The target is a bacterial HIT domain-containing protein.

Target sequence: MAIIYETANFIVESHEKPEIDRLDWWHIKISPKENFKDRFHLSPKLAIELMRLTIIAWKAMIAWLWKNWIKIWRINFQDNWNWNPELHIHLYWRAIDAKYQKFWNPVIPWNKAEYNTLNEEDLKEIRIEIEKLFKKEKFKNSEWWL

Starting minibinder sequence: SDEEALAIGRLIAGLYLLYSDIESAHVEVYADGRYVEEDFDSDDEALEAVQRRLRQLKGEDIDDDLSEDELLEAAAELFANVKNFQINIYPD

Modelled complex:
């Protein structure tokens, strides 16, 4: 797992075994640092932080994909509680001309394909965009420090 | 309930649109084998949809002058009660 960005309470990371190939573009996971069984155990303040971080990560990834001239036609927000008791959020971006998984098919977790993960440039540039957007949000919302 | 889960999913989708730079989009929400679609043509439609869903889920008269941050805070407890769902956003 490669860490893209970290807050006091959450980690944004790429998978070692992504469910979407890098050439079809992007699978990112957001996880709380504290082990929660599910979303039901988040405080309202942590739920707000998770939502804001998810939006920031989403915007940062669109910005990087835009710089790579990749048009994103689908964005999935998904809570994958089903086989991991730990709370985590998956973000999937799907290219219209995807090679391995068609954009109109659901993402299939734990498939046997060995998809390529994000490279070092992807991780660095997304982090830069997250930091830029996060700074703007803190300027607008001085109470957000978690 | 399944109906409550769908309403929460639609609320979350509306909040994503309100906080994003996306002014219009088609949204799909799946919860526990059920499916709904919504189109949002403007920020005003997303705001109205969020306010409607909050009133539906909390059973109270939500103030129509709430800011985006106040809407998120009012919704925050509902986020903690959400089970599994999937939201797909298709910006225009």
């Amino acid at each position: 797992m490669a860490i893209i960005y970290e807050t006091a309470n959450f980690i944004v990371e790429s998978h070692e075994k992504p469910e979407i190939d890098r050439l079809d573009w992007w699978h990112i996971k957001i996880s709380p640092k504290e082990n929660f069984k599910d979303r039901f155990h988040l405080s309202p303040k942590l739920a707000i932080e998770l939502m804001r971080l998810t939006i920031i990560a989403w915007k940062a990834m669109i910005a990087w994909l835009w710089k790579n001239w990749i048009k994103i036609w689908r964005i999935n927000f998904q809570d994958n509680w089903n086989w991991n008791p730990e709370l985590h959020i998956h973000l999937y971006w799907r290219a219209i001309d995807a090679k391995y998984q068609k954009f109109w098919n659901p993402v299939i977790p734990w498939n046997k394909a060995e998809y390529n993960t994000l490279n070092e440039e992807d991780l660095k540039e997304i982090r830069i965009e997250i930091e830029k957007l996060f700074k703007k949000e803190k300027f607008k919302n001085s109470e957000w420090w978690l | 309930s399944d109906e409550e889960a769908l309403a929460i999913g639609r609320l979350i989708a509306g909040l994503y649109l309100l906080y994003s730079d996306i002014e219009s989009a088609h949204v799909e929400v799946y919860a526990d084998g059920r499916y709904v679609e919504e189109d949002f043509d403007s920020d005003d439609e997303a705001l109205e949809a969020v306010q409607r869903r909050l009133r539906q889920l909390k059973g109270e008269d939500i103030d129509d002058d709430l800011s985006e941050d106040e809407l998120l805070e009012a919704a925050a407890e509902l986020f903690a009660n959400v089970k599994n769902f999937q939201i797909n956003i298709y910006p225009d």

Every structure and every effect on binding described here was predicted by computation, and none was measured.

## Variant 1: Tyr16 to Phe

Mutating Tyr16 to Phe, in the binder's first helix, gave a better predicted binder. The tyrosine had rested against the target's Met51, Thr54, Ile55 and Phe77. Phenylalanine kept all but Met51 and also reached the target's Trp58, while several neighboring contacts shifted. The mutation removed only a hydroxyl group, which is costly to bury without a hydrogen-bond partner, so a plain ring probably suited this largely nonpolar patch better. This variant became the working design.

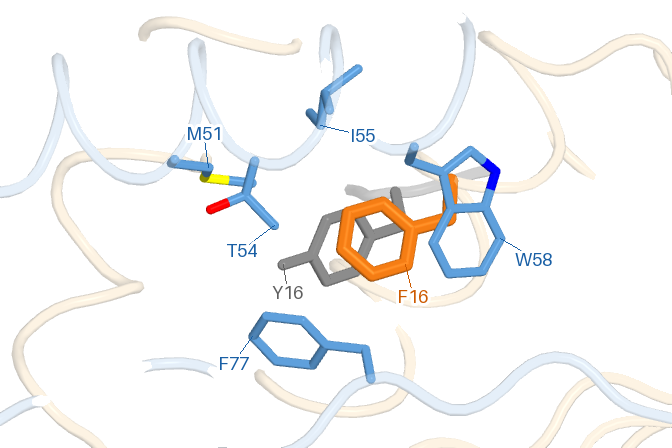
Tyr16 to Phe, with the old side chain in gray, the new one in orange, and the target's Met51, Thr54, Ile55, Trp58 and Phe77 in blue. Each close-up shows one of several predicted models, with close polar atoms joined by dashes; the description keeps to bonds found in a majority of the models.

## Variant 2: Phe16 to Asp

Changing Phe16 to Asp was predicted to be severely damaging. The complex could no longer be modelled reliably, so there were no new contacts to interpret. A short, charged side chain would be a poor substitute for the ring among the target's Ile55, Trp58 and Phe77, covering less surface and giving up water without an obvious partner. Phe16 stayed.

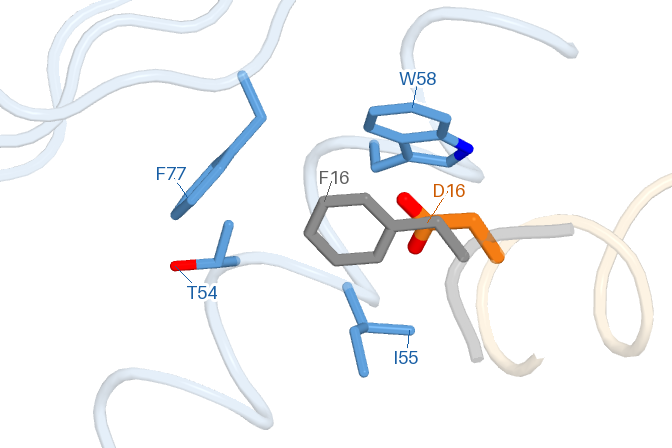
Phe16 to Asp, laid onto the earlier design's pose, beside the target's Thr54, Ile55, Trp58 and Phe77.

## Variant 3: Phe16 to Trp

With Phe16 changed to Trp, the design was predicted to bind more weakly. The larger ring still met the target's Ile55, Trp58 and Phe77 and extended to its Leu91, but left Thr54. Aromatic character alone was evidently not enough, and tryptophan's bulk or its polar ring nitrogen may have fitted less well. The mutation was dropped.

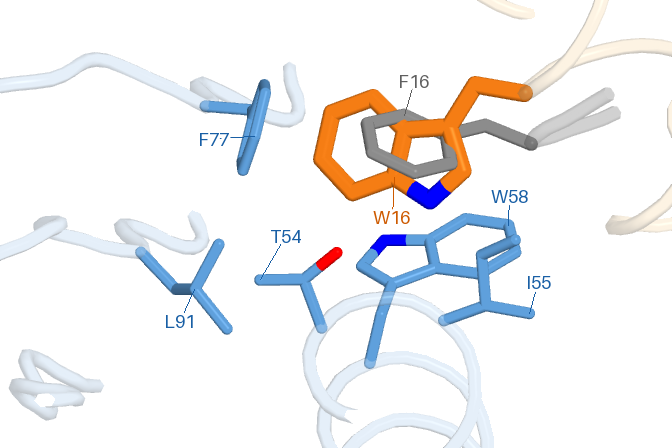
Phe16 to Trp, with the target's Thr54, Ile55, Trp58, Phe77 and Leu91.

## Variant 4: Phe85 to Leu

Phe85 to Leu, in the binder's third strand, was predicted to stabilize the complex. Both side chains lay against the target's Arg39 and Phe77, and both residues made backbone hydrogen bonds with its Asp79. The differences appeared nearby, where the binder's Lys83 gained a salt bridge to the target's Asp38, and its Gln86 and Tyr90 gained hydrogen bonds to the target's Gln78 and Arg74. A smaller hydrophobic side chain may have let this strand settle more closely along the target's own. Leu85 joined the working design.

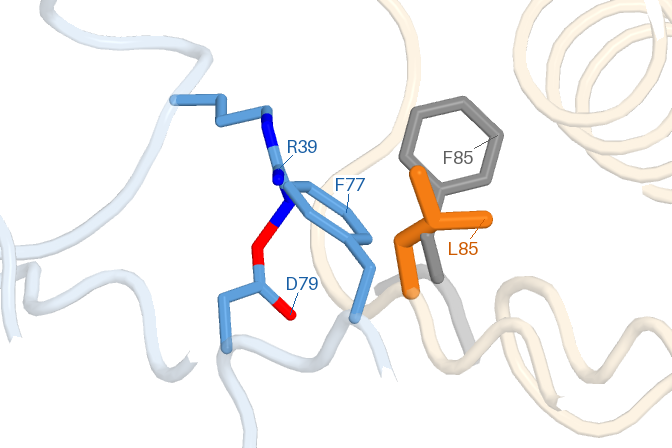
Phe85 to Leu, with the target's Arg39, Phe77 and Asp79.

## Variant 5: Phe16 to Val

Replacing Phe16 with Val produced a much poorer predicted binder. Of the ring's partners on the target, valine retained only Trp58, losing Thr54, Ile55 and Phe77. The binder's Leu85 also parted from the target's Arg39, and its Gln86 from the target's Gln78. Valine is hydrophobic but was probably too short to fill the space, and its branched shape is less favorable in a helix. The working design kept Phe16.

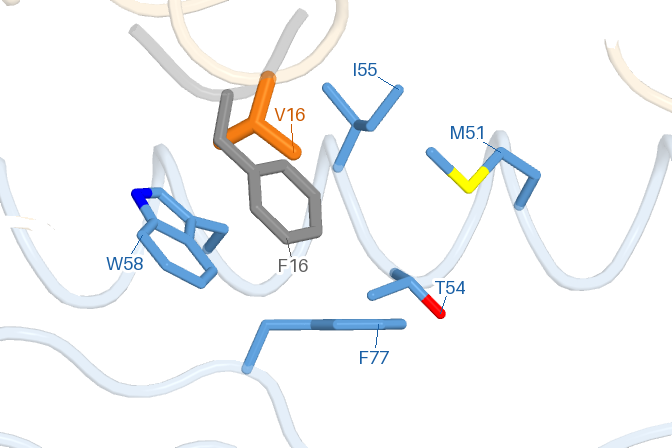
Phe16 to Val, with the target's Met51, Thr54, Ile55, Trp58 and Phe77.

## Variant 6: Ile12 to Leu, Ser20 to Lys, Asn88 to Gln

Ile12 to Leu and Ser20 to Lys in the first helix, with Asn88 to Gln in the third strand, were predicted to destabilize the complex greatly. No dependable binding arrangement emerged. Beforehand, Ile12 had grazed the target's Met51, Ser20 had sat at the edge of its Trp58 and Ile62, and Asn88 had leaned on its Arg74 while hydrogen-bonding to its Asn76. A long, charged lysine might have crowded nonpolar neighbors, or glutamine might have overshot the hydrogen bond, but the causes could not be separated. None of the mutations was kept.

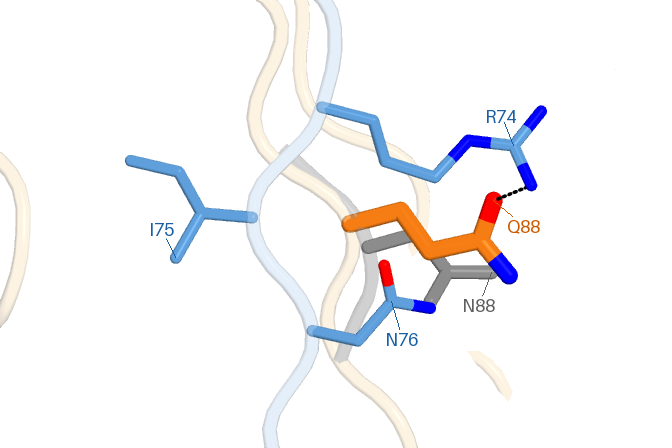
Asn88 to Gln, with the target's Arg74, Ile75 and Asn76.

## Variant 7: Phe79 to Trp, Ala80 to Ile, Asn84 to Ser

Combining Phe79 to Trp and Ala80 to Ile in the third helix with Asn84 to Ser in the following loop gave a design predicted to bind more tightly. Tryptophan preserved the phenylalanine's contacts with the target's Arg39, Leu50, Met51 and Phe77, reached its Ile89, and hydrogen-bonded to its Asp79. Ile80 and Ser84, like their predecessors, only brushed the target. Elsewhere, the binder's Ile87 gained a backbone hydrogen bond to the target's Asn76 and its Pro91 met the target's Ile72, although the salt bridge from binder Lys83 disappeared.

Fuller occupation of the hydrophobic pocket by Trp79 was a plausible explanation, but it was never tested alone. All three mutations entered the working design.

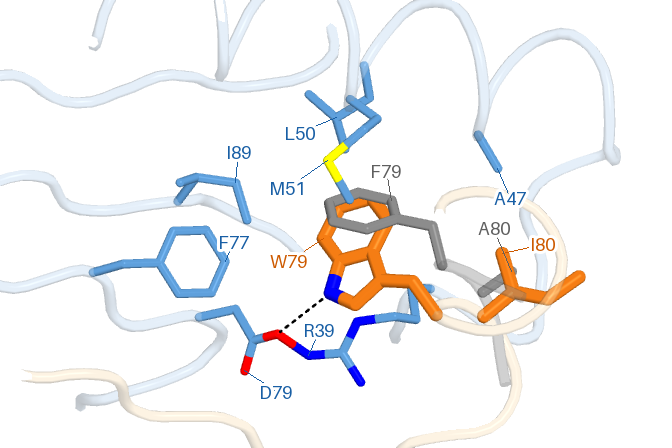
Phe79 to Trp and Ala80 to Ile, with the target's Arg39, Ala47, Leu50, Met51, Phe77, Asp79 and Ile89.

## Variant 8: Lys83 to Pro

Lys83 to Pro, in the loop before the third strand, was predicted to be tolerated, with no clear gain or loss. Proline sat against the target's Phe40 as lysine had, suggesting that this contact needed some hydrocarbon surface and no charge. The binder's Phe16 lost touch with the target's Thr54, and its Trp79 lost the hydrogen bond to the target's Asp79, without evident cost. The working design retained Lys83.

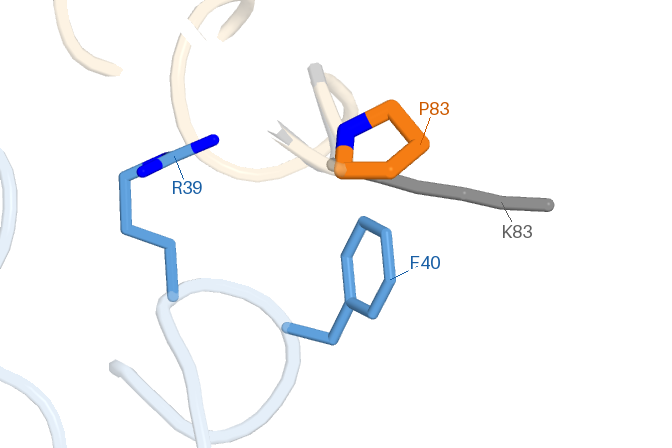
Lys83 to Pro, with the target's Arg39 and Phe40.

## Variant 9: Glu68 to Leu

Predicted binding was essentially unchanged by Glu68 to Leu in the third helix. Neither residue made a lasting contact with the target, so the added hydrophobic surface apparently had nothing to cover. The binder's Phe16 and Pro91 slipped away from the target's Thr54 and Ile72, respectively, to little effect. Leucine was not carried forward.

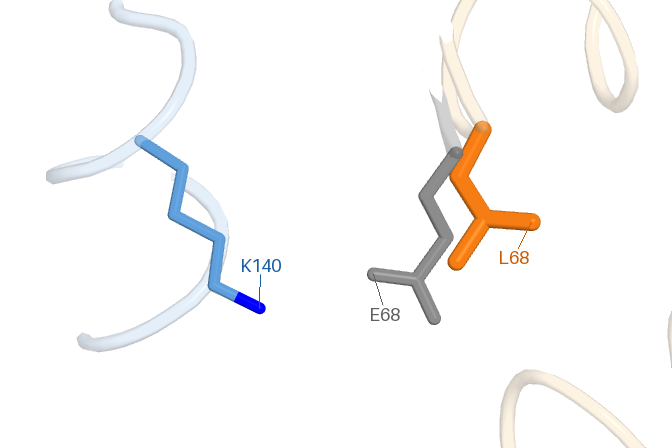
Glu68 to Leu, with the target's Lys140.

## Variant 10: Gln86 to Asp

The variant carrying Gln86 to Asp, in the third strand, was neither a better nor a poorer predicted binder. Glutamine had only skimmed the target's Asn76, Phe77 and Gln78, whereas aspartate hydrogen-bonded to Asn76 and lay against Gln78. Meanwhile, the binder's Leu85 lost one of its backbone hydrogen bonds to the target's Asp79. The gain and loss may have cancelled, and Gln86 remained.

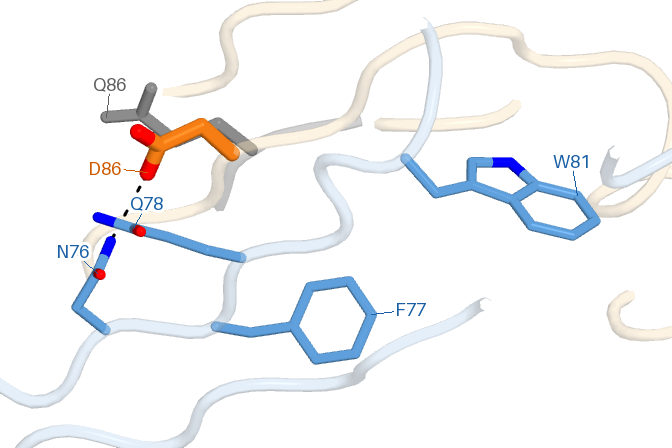
Gln86 to Asp, with the target's Asn76, Phe77, Gln78 and Trp81.

## Variant 11: Ile80 to Phe, Leu85 to Ala, Tyr90 to Asp

Together, Ile80 to Phe in the third helix and Leu85 to Ala and Tyr90 to Asp in the third strand were predicted to weaken binding sharply. Phe80 made firmer contact with the target's Arg39, Leu42 and Ala47. Ala85, however, lost the target's Phe77 and part of the hydrogen bonding to its Asp79. Asp90 gave up the tyrosine's contact with the target's Trp73 while forming a salt bridge to its Arg74, as did the binder's Glu28.

The binder's Trp79, Ile87 and Pro91 also lost interactions. Reduced packing along the strand may have outweighed the new charge pairs, though no single mutation could be blamed. The set was discarded.

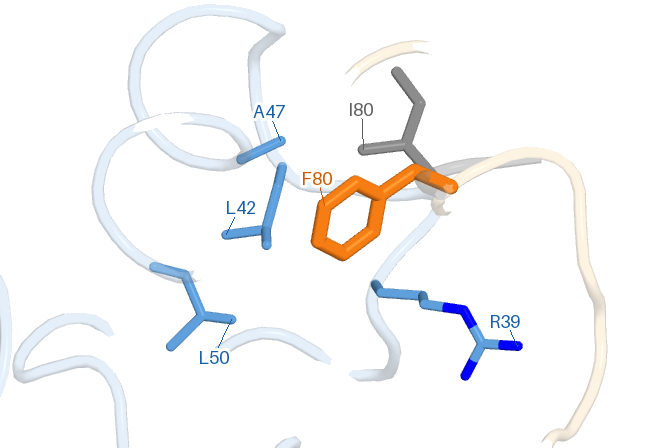
Ile80 to Phe, with the target's Arg39, Leu42, Ala47 and Leu50.

## Variant 12: Ser84 to Asn, Leu85 to Phe, Asn88 to Asp

Ser84 to Asn, Leu85 to Phe and Asn88 to Asp, spanning the loop and third strand, made a poorer predicted binder. Asn84 remained at the margin of the interface. Phe85 still touched the target's Phe77 but lost some hydrogen bonding to its Asp79. Asp88 kept the hydrogen bond to the target's Asn76 and formed a salt bridge with its Arg74.

The decline was consistent with the preference for Leu85 isolated in variant 4, although the other mutations may have contributed. Once again, pairing a charge with Arg74 did not rescue the combination, and the working design stood.

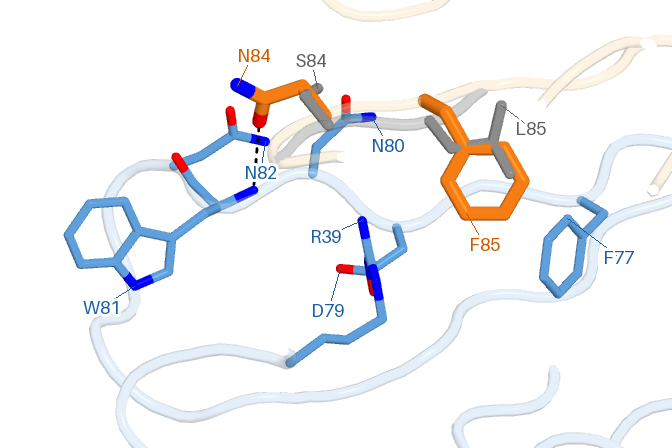
Leu85 to Phe and Ser84 to Asn, with the target's Arg39, Phe77, Asp79, Asn80, Trp81 and Asn82.

## Variant 13: Glu77 to Lys

Glu77 to Lys, in the third helix, left the predicted stability of the complex about the same. Glutamate had made glancing contact with the target's Ile48, and lysine rested on its Pro44. Neither formed a salt bridge, which probably explains why reversing the charge mattered so little. Glu77 was retained.

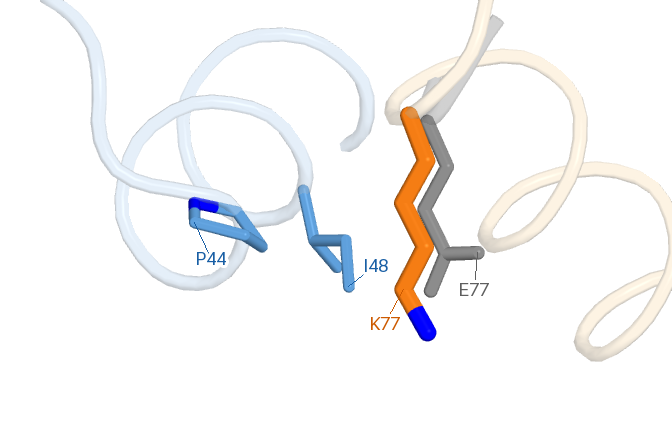
Glu77 to Lys, with the target's Pro44 and Ile48.

## Variant 14: Arg10 to Asp, Tyr19 to Ala, Gln51 to Tyr

Arg10 to Asp and Tyr19 to Ala in the first helix, plus Gln51 to Tyr in the second, were predicted to be neutral overall. Binder positions 10 and 51 had no persistent target contacts before or after. Ala19 still touched the target's Lys59 but no longer its Ile55, and the binder's Ile12 lost the target's Met51. The Tyr19 ring therefore seemed far less important than that of Phe16, unless the other mutations compensated. These changes were not adopted.

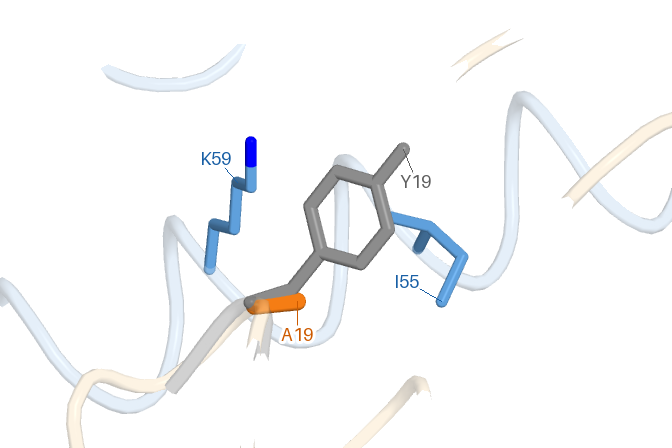
Tyr19 to Ala, with the target's Ile55 and Lys59.

## Variant 15: Tyr19 to Asp, Ala76 to Met, Lys83 to Ser

Tyr19 to Asp in the first helix, Ala76 to Met in the third and Lys83 to Ser in the loop were jointly predicted to be damaging. Asp19 lost the target's Ile55 and scarcely reached its Lys59, forming no salt bridge. Met76 met the same target residues as alanine had, Ile48 and Met51, while Ser83 let go of the target's Phe40. New contacts from the binder's Leu18 and Ile22 accompanied the loss of the backbone hydrogen bond between its Ile87 and the target's Asn76.

Charge near a nonpolar patch, crowding at position 76 or the uncovering of Phe40 could each have contributed. The working design was left unchanged.

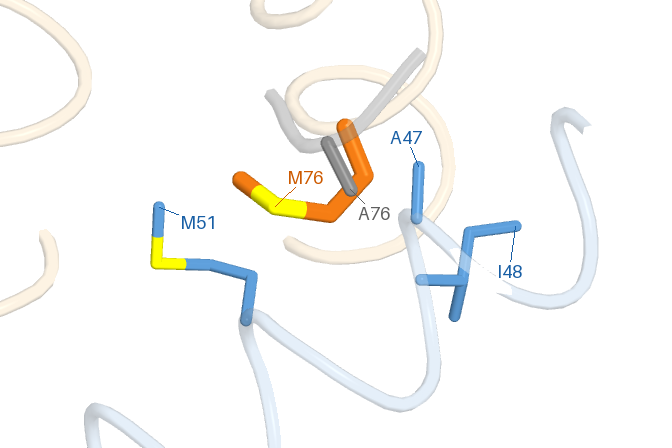
Ala76 to Met, with the target's Ala47, Ile48 and Met51.

## Variant 16: Asn81 to Lys

Asn81 to Lys, at the end of the third helix, had no appreciable predicted effect on binding. Both residues lay just within reach of the target's Phe40, a peripheral position that apparently accepted either polar side chain. The binder's Lys83 gained contact with the target's Trp81, and its Trp79 again lost the hydrogen bond to the target's Asp79 without an evident penalty. Asn81 stayed.

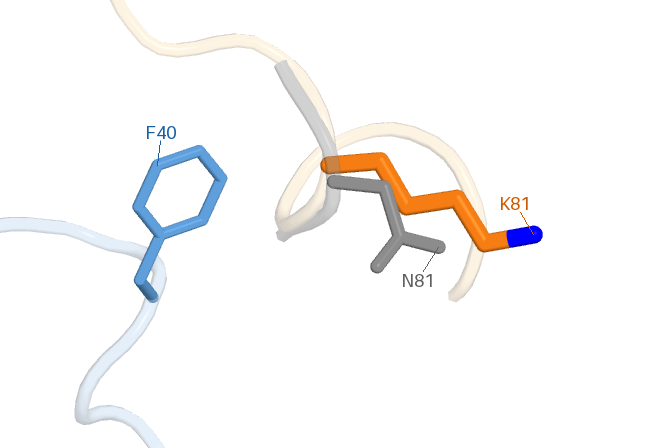
Asn81 to Lys, with the target's Phe40.

## The final design

Variant 7 was the best design overall and a far better predicted binder than the start, with a confidently modelled interface. It carried Tyr16 to Phe, Phe79 to Trp, Ala80 to Ile, Asn84 to Ser and Phe85 to Leu.

Final sequence: SDEEALAIGRLIAGLFLLYSDIESAHVEVYADGRYVEEDFDSDDEALEAVQRRLRQLKGEDIDDDLSEDELLEAAAELWINVKSLQINIYPD

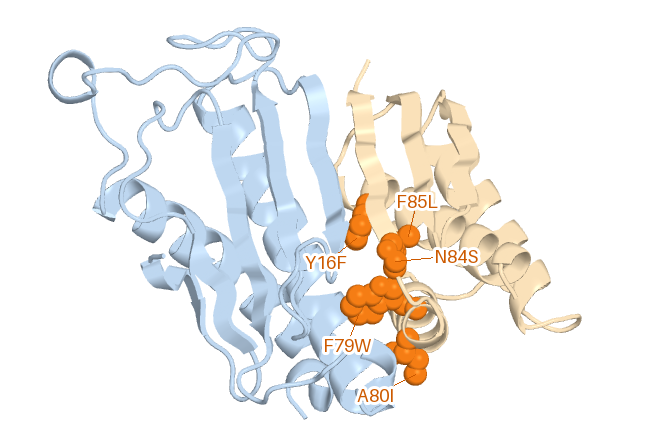
The final complex, with the target in pale blue, the binder in pale orange, and side chains that differ from the start as orange spheres.

## What the predictions favored

The predictions favored well-fitted hydrophobic side chains between the target's Met51-to-Trp58 helical face and its Phe77 strand. Binder position 16 was the clearest case: phenylalanine did best, tyrosine and tryptophan less well, and valine and aspartate far worse. Leucine was preferred to phenylalanine at binder position 85. The binder's Trp79 filled the neighboring pocket as part of a favorable combination, although its hydrogen bond appeared dispensable.

Around this core, the modelled interface relied on backbone pairing of binder residues 85, 87 and 89 with the target's Asp79, Phe77 and Ile75. Asn88 and Tyr90 on the binder added polar and aromatic contacts with the target's Asn76, Arg74 and Trp73. The binder's Leu72 and Ala76 covered the target's Met51, and its acidic Asp69 and Glu73 paired with the target's Arg52, though Asp69, Leu72 and Glu73 were never varied.

The predictions argued against charge or a small side chain at binder position 16 and, less directly, against giving up packing along the strand for salt bridges to the target's Arg74. Substitutions at the peripheral binder positions 68, 77 and 81 offered no predicted advantage.